# Editing a nanobody against a Mesorhizobium DUF982 protein

Our target was a DUF982 domain-containing protein from Mesorhizobium, or possibly a single domain of it.

Target sequence: MNDVWFSEPVVIDFEPSGHRKVSSCFEAVECLDLRWPRRARDRAWRSASRVCRDALDGLRSPTEARKTLRKAAKAAGLLA

The binder was a 122-residue nanobody, which began as: QVQLQESGGGLVQPGGSLTLSCAASGYPVSHISVGWFRQAPGKENEGVAAIYAYSGSTTYADSVKGRFTISRDNAKDTVYLRMNSLKPEDTAIYYCASGRGLGLNPGLADYWGQGTQVTVSS

The site on the target combined helical residues (Phe26, Arg50 and Arg53 through Asp57) with loop residues (Met1, Asn2, Val4 and Gly58 through Arg60). Numbering here runs sequentially along each chain, without an antibody scheme.

All structures and effects were computed, and none was measured by experiment. Each mutant was built on, and compared with, the best design up to that point, which I will call the template.

## p.Tyr54Gly/p.Arg100Lys

With p.Tyr54Gly/p.Arg100Lys installed, the nanobody was predicted to be an inferior binder. In the template, CDR2 Tyr54 lay against target Phe26, Arg53, Leu56 and Asp57, while CDR3 Arg100 hydrogen-bonded to the backbone of target Ala55 and touched Gly58. The mutant could not be placed reliably. Losing the ring was a plausible cause, although the shorter lysine may have contributed.

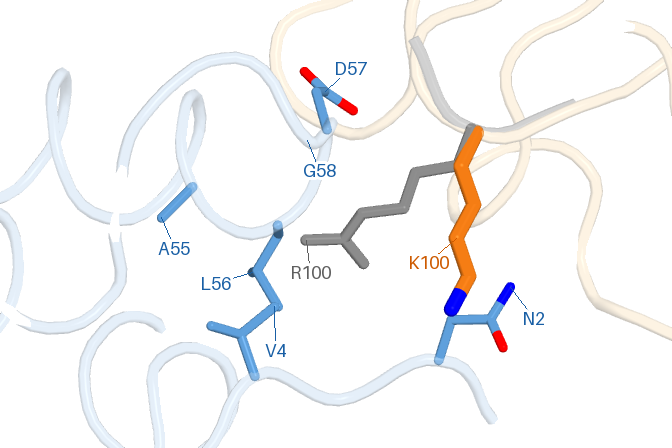
The p.Arg100Lys edit overlaid on the template's pose near target Ala55 and Gly58, with the old side chain gray, the new one orange and target residues blue. Dashes in these pictures mark polar contacts in a single prediction; the discussion ignores those that don't recur across predictions.

## p.Tyr27Gly/p.Tyr52Arg/p.Tyr54Arg

The computed effect of p.Tyr27Gly/p.Tyr52Arg/p.Tyr54Arg on binding was unfavorable. CDR1 Tyr27 had touched target Met1 and bonded to its backbone, and CDR2 Tyr52 had covered target Asp57 and Leu59. With these rings and Tyr54 gone, no convincing complex emerged. Flexible, charged arginines were perhaps poor substitutes for flat aromatic surfaces.

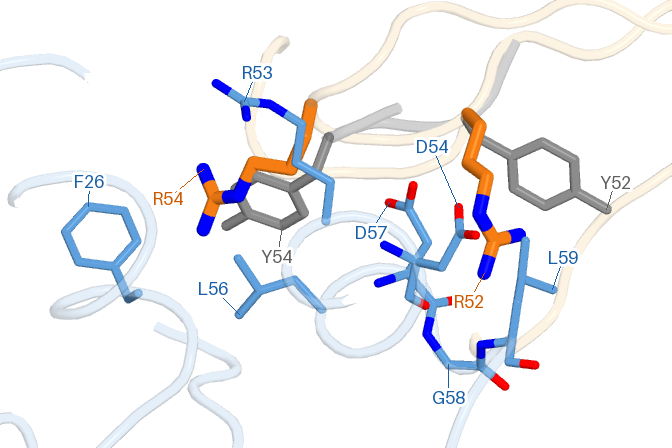
The p.Tyr54Arg/p.Tyr52Arg edits overlaid on the template's pose, beside target Phe26, Asp57 and Leu59.

## p.Tyr54Phe/p.Ser55Gly

The complex bearing p.Tyr54Phe/p.Ser55Gly was modelled as looser than the template's, and its geometry was uncertain. CDR2 Ser55 had hydrogen-bonded to target Asp57 through both backbone and side chain. Since phenylalanine kept the ring, the missing serine hydroxyl was the likelier culprit, but the edits were not separated.

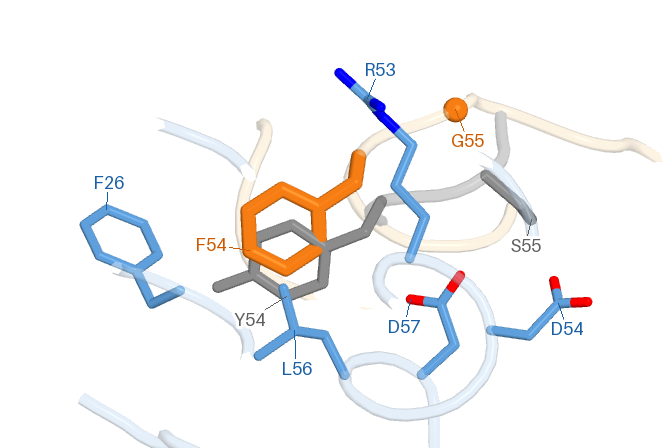
The p.Tyr54Phe/p.Ser55Gly edits superimposed on the template's pose, near target Phe26, Arg53 and Asp57.

## p.Tyr27Leu/p.Tyr54Val

It seemed that p.Tyr27Leu/p.Tyr54Val left predicted affinity lower. Both replacements were hydrophobic, yet no dependable binding mode was found. Short, branched valine probably could not span target Phe26 and Leu56 as the ring had, and leucine had no hydroxyl to offer target Met1.

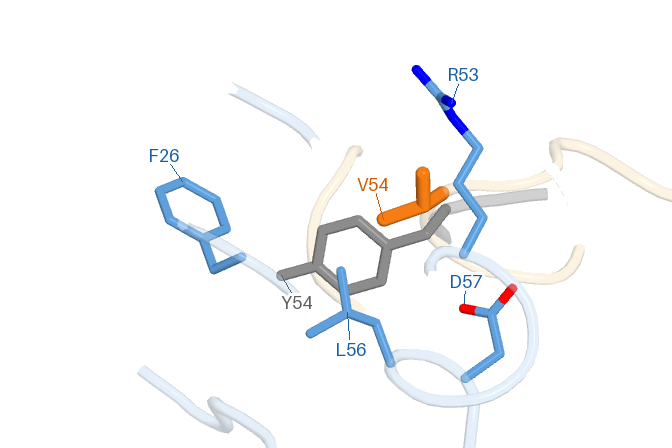
The p.Tyr54Val edit laid onto the template's pose, facing target Phe26 and Leu56.

## p.Tyr27Leu/p.Ser33Met/p.Ser55Gly

Relative to the template, p.Tyr27Leu/p.Ser33Met/p.Ser55Gly weakened the modelled association, leaving the orientation unresolved. CDR1 Ser33 had only grazed target Asp57, and methionine may have crowded that spot. The binder also gave up the hydroxyls of Tyr27 and Ser55, so blame could not be assigned. The starting design remained the template.

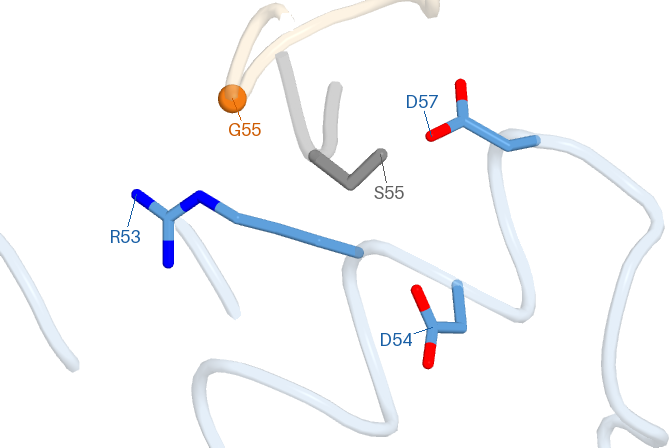
The p.Ser55Gly edit overlaid on the template's pose, with target Arg53, Asp54 and Asp57.

## p.Ser57Arg/p.Gly107Glu

The p.Ser57Arg/p.Gly107Glu pair was predicted to favor complex formation. CDR2 Ser57 had made no lasting contact, whereas arginine reached target Asp54 and formed a salt bridge. That attraction apparently outweighed the nearby positive charges of target Arg50 and Arg60. Binder Ser55 also settled against target Arg53. CDR3 position 107 had no stable contact before or after, so its part was unclear. Both edits entered the template.

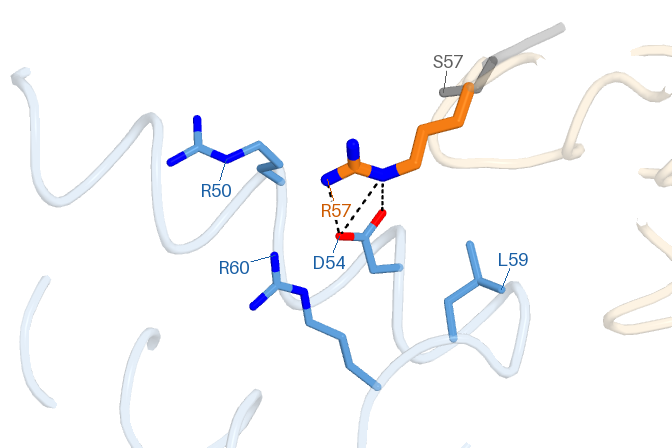
The p.Ser57Arg edit among target Arg50, Asp54, Leu59 and Arg60.

## p.Arg100Gln/p.Gly101Arg

Carrying p.Arg100Gln/p.Gly101Arg, the nanobody was expected to be a superior binder. Its Arg100 had bonded to the backbone of target Ala55 and Leu56; glutamine instead rested on target Asn2, hydrogen-bonding to its backbone and side chain. Next door, position 101 traded a backbone bond with target Asp57 for packing against Asp57 and Gly58. Spreading CDR3 across these two patches may have helped, and both edits were carried forward.

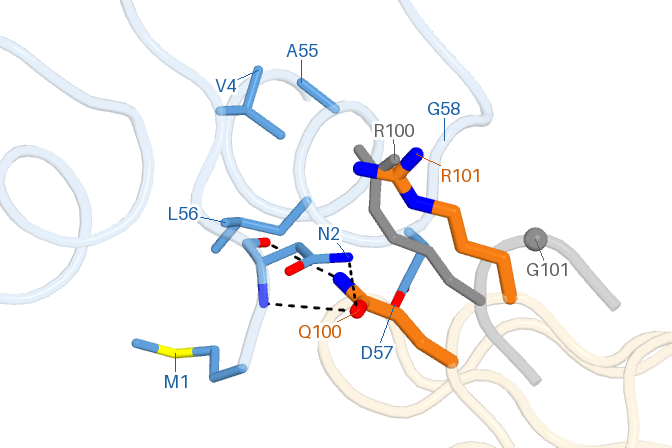
The p.Arg100Gln/p.Gly101Arg edits beside target Asn2, Asp57 and Gly58.

## p.Tyr54Val/p.Arg101Ser

For p.Tyr54Val/p.Arg101Ser, the predicted effect on binding was strongly unfavorable. Small side chains replaced both the ring lying on target Phe26 and Leu56 and the arginine lying along target Asp57 and Gly58. No trustworthy placement remained, presumably because both loops lost packing surface at once.

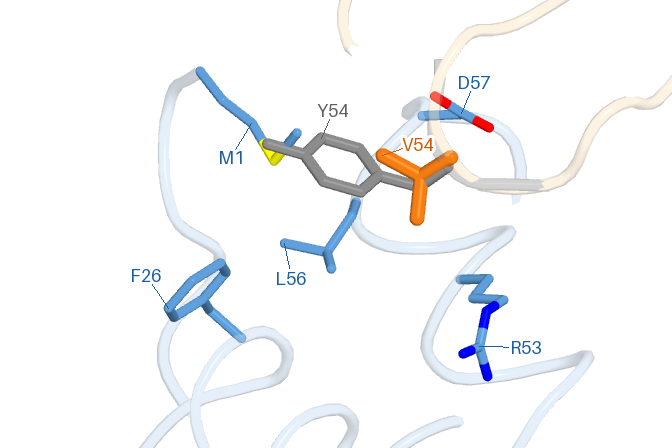
The p.Tyr54Val edit with target Met1, Phe26, Arg53 and Leu56.

## p.Tyr27Trp/p.Arg57Thr

The complex with p.Tyr27Trp/p.Arg57Thr was computed to be looser than the template's. Binder Thr57 touched target Leu59, but the salt bridge to target Asp54 was gone, which plausibly cost more than the new packing returned. Binder Tyr27 had by now only brushed target Met1, and tryptophan found no consistent partner. Elsewhere, binder Gln100 lost its packing against target Asn2 and its bond to that residue's backbone.

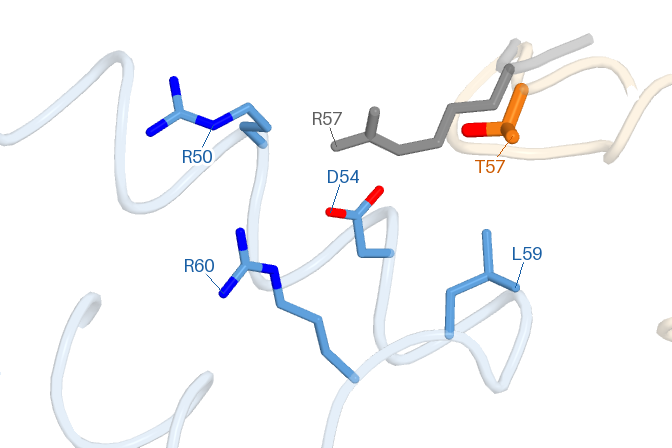
The p.Arg57Thr edit near target Asp54 and Leu59.

## p.Ala53Tyr/p.Tyr54Glu/p.Arg101Phe

It appeared that p.Ala53Tyr/p.Tyr54Glu/p.Arg101Phe left predicted affinity far lower, with no well-defined complex. The backbones of binder Ala53 and Tyr54 had both hydrogen-bonded to target Asp57. Glutamate would have brought a negative charge beside that aspartate while removing a ring, and the new rings at binder positions 53 and 101 may not have fitted.

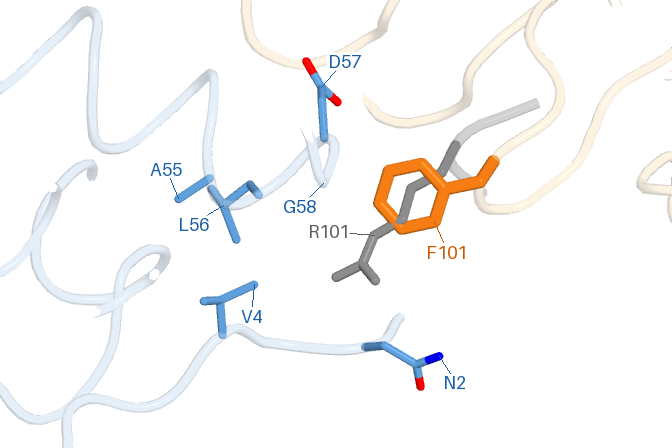
The p.Arg101Phe edit superimposed on the template's pose, near target Asp57 and Gly58.

## p.Tyr52Met/p.Arg101Leu

Compared with the template, p.Tyr52Met/p.Arg101Leu greatly weakened the predicted association. Both original side chains had leaned on target Asp57, with the tyrosine extending to Leu59 and the arginine to Gly58. The mutant's position could not be pinned down, suggesting that hydrophobic bulk alone was insufficient around this charged residue.

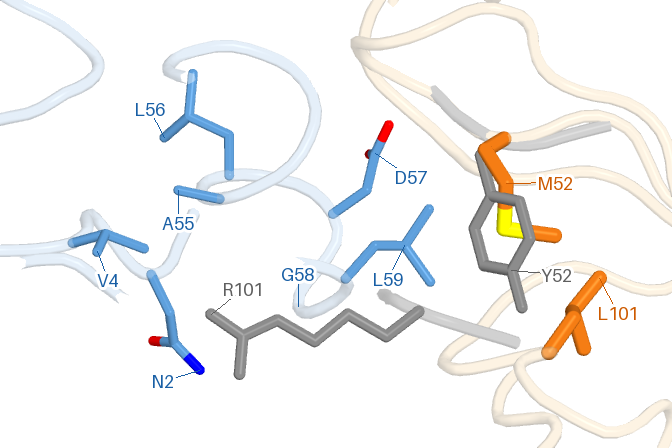
The p.Arg101Leu/p.Tyr52Met edits laid onto the template's pose, by target Asp57, Gly58 and Leu59.

## p.Tyr52Arg/p.Ala53Asn/p.Arg57Tyr

The p.Tyr52Arg/p.Ala53Asn/p.Arg57Tyr combination was expected to disfavor complex formation strongly. It removed the ring over target Leu59 and the charge paired with target Asp54, and enlarged a small residue beside target Asp57. Any of these could have unsettled CDR2; without a reliable structure, the contacts could not say which.

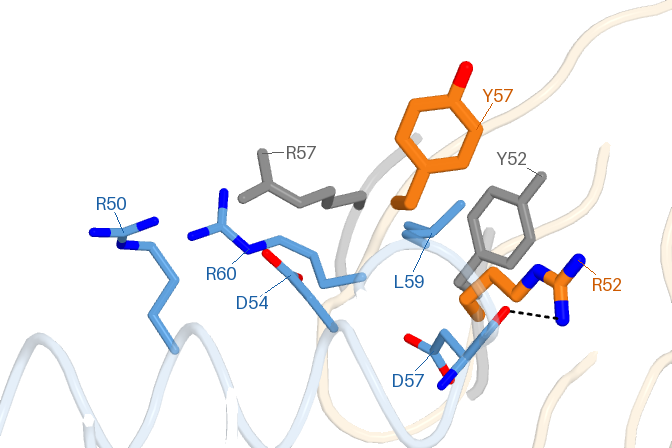
The p.Tyr52Arg/p.Arg57Tyr edits with target Asp54, Asp57 and Leu59.

## p.His31Phe/p.Tyr54Phe/p.Gln100Asn

With p.His31Phe/p.Tyr54Phe/p.Gln100Asn in place, the nanobody was predicted to be a superior binder. Its Phe54 kept all of the tyrosine's contacts, including the backbone bond to target Asp57, and added target Met1. The hydroxyl therefore seemed dispensable on this partly hydrophobic patch, which fitted our earlier suspicion about losing Ser55.

CDR1 position 31 made no persistent contact in either template or mutant, and the shorter Asn100 only skimmed target Asn2, giving up glutamine's hydrogen bonds. No single edit could claim the gain, and all three joined the template.

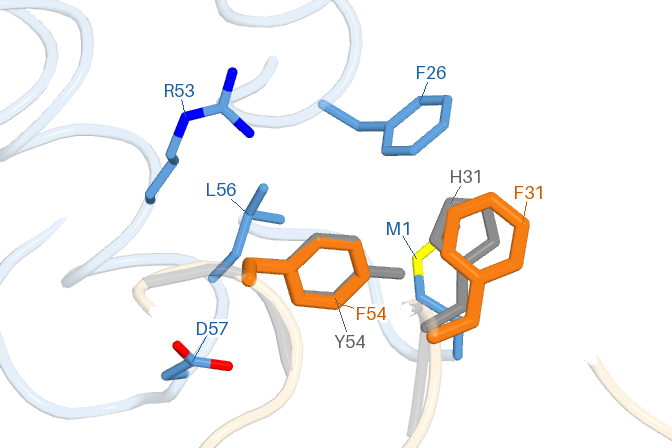
The p.Tyr54Phe/p.His31Phe edits with target Met1, Phe26 and Leu56.

## p.Tyr27Phe/p.Arg101Pro

The modelled effect of p.Tyr27Phe/p.Arg101Pro on binding was highly unfavorable. In this template, binder Arg101 bonded to the backbone of target Leu56 besides covering Asp57 and Gly58. Proline, which cannot donate a hydrogen bond, scarcely reached Asp57. Binder position 27 lost only a glancing touch on target Met1, so the proline was the more probable cause.

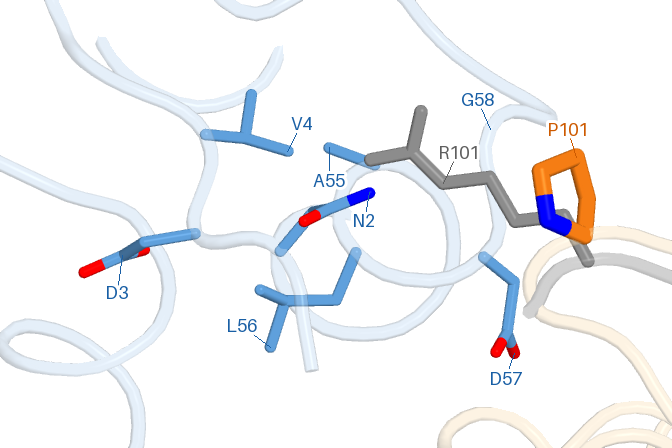
The p.Arg101Pro edit beside target Leu56, Asp57 and Gly58.

## p.Tyr52Phe/p.Arg57Tyr/p.Arg101Leu

The complex bearing p.Tyr52Phe/p.Arg57Tyr/p.Arg101Leu was predicted to be far looser than the template's, and had no settled arrangement. Tyrosine could not replace the salt bridge to target Asp54, nor leucine the side-chain bond to the backbone of target Leu56. With both arginines gone, we could not tell whether phenylalanine was tolerable at binder position 52.

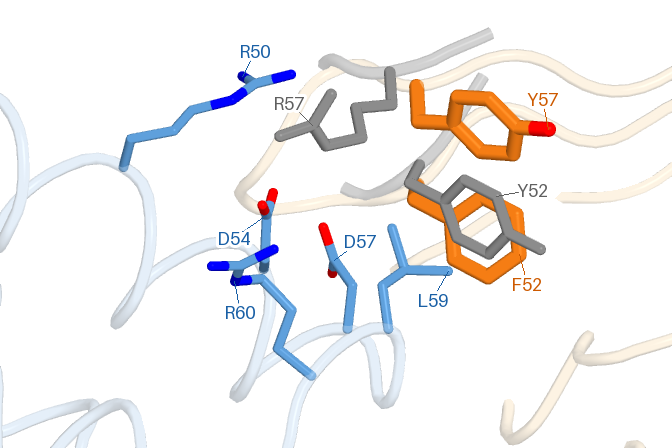
The p.Arg57Tyr/p.Tyr52Phe edits near target Asp54, Asp57 and Leu59.

## p.Tyr52Arg/p.Arg57Ile

It seemed that p.Tyr52Arg/p.Arg57Ile left computed affinity much lower. Binder Tyr52 and Arg57 had both pressed on target Leu59, with the arginine also pairing with target Asp54. No credible docking resulted, so moving the positive charge elsewhere in CDR2 apparently did not make up for those contacts.

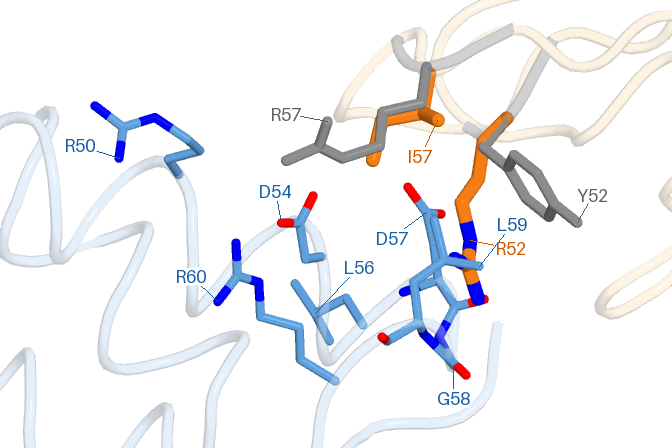
The p.Arg57Ile/p.Tyr52Arg edits overlaid on the template's pose, with target Asp54, Asp57 and Leu59.

## p.Tyr52Ser/p.Ala53Arg/p.Ser55Gln

Against the template, p.Tyr52Ser/p.Ala53Arg/p.Ser55Gln sharply weakened the predicted association and left the binding mode in doubt. All three original residues had engaged target Asp57, the tyrosine by packing and the others by hydrogen bonds. Shrinking the large residue while enlarging the small ones probably spoiled the fit around that aspartate.

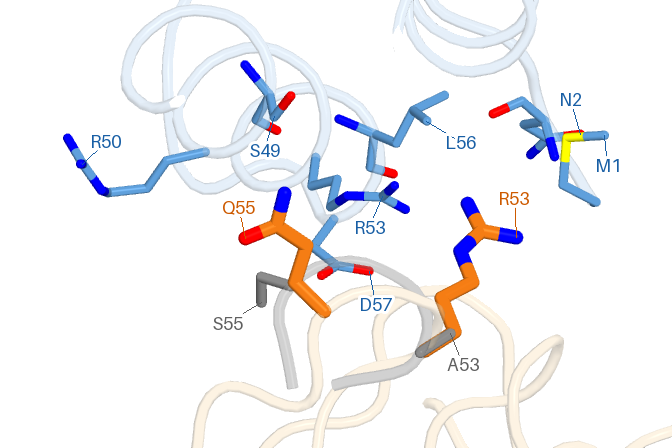
The p.Ser55Gln/p.Ala53Arg edits laid onto the template's pose, near target Arg53, Leu56 and Asp57.

## The resulting design and what the target wanted

The best design overall carried p.His31Phe/p.Tyr54Phe/p.Ser57Arg/p.Arg100Asn/p.Gly101Arg/p.Gly107Glu. It was predicted to bind far better than the starting nanobody, although confidence in its modelled interface was only moderate.

Final sequence: QVQLQESGGGLVQPGGSLTLSCAASGYPVSFISVGWFRQAPGKENEGVAAIYAFSGRTTYADSVKGRFTISRDNAKDTVYLRMNSLKPEDTAIYYCASGNRLGLNPELADYWGQGTQVTVSS

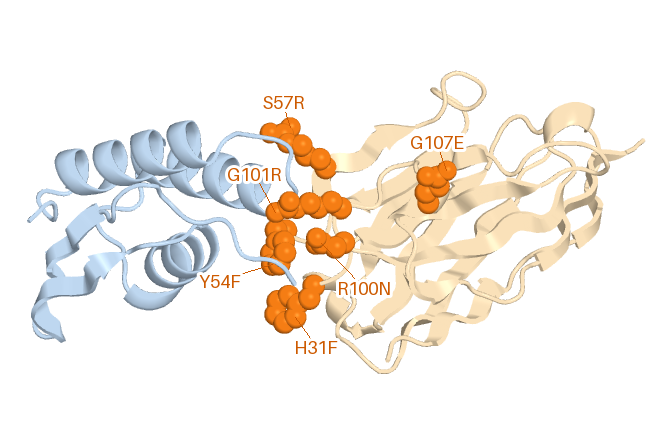
The whole final complex, with the target pale blue, the binder pale orange and side chains that differ from the start as orange spheres.

So what did the predictions favor? Above all, they favored a CDR2 fitted around target Asp57. Binder positions 53, 54 and 55 supplied backbone hydrogen bonds, with a small alanine at 53 and a serine at 55 adding its hydroxyl. Aromatic rings completed the fit: Tyr52 against target Leu59, and phenylalanine or tyrosine at 54 against target Phe26, Arg53 and Leu56.

They also favored arginine at binder position 57, pairing with target Asp54, and at 101, running along target Leu56 to Gly58. Binder positions 27, 31, 100 and 107 made little or no contact in the end.

Because every mutant combined edits, these preferences remained inferences. The changes to avoid, as far as the predictions went, were stripping the ring from binder position 52 or 54, enlarging Ala53, replacing Ser55, and exchanging Arg57 or Arg101 for an uncharged residue.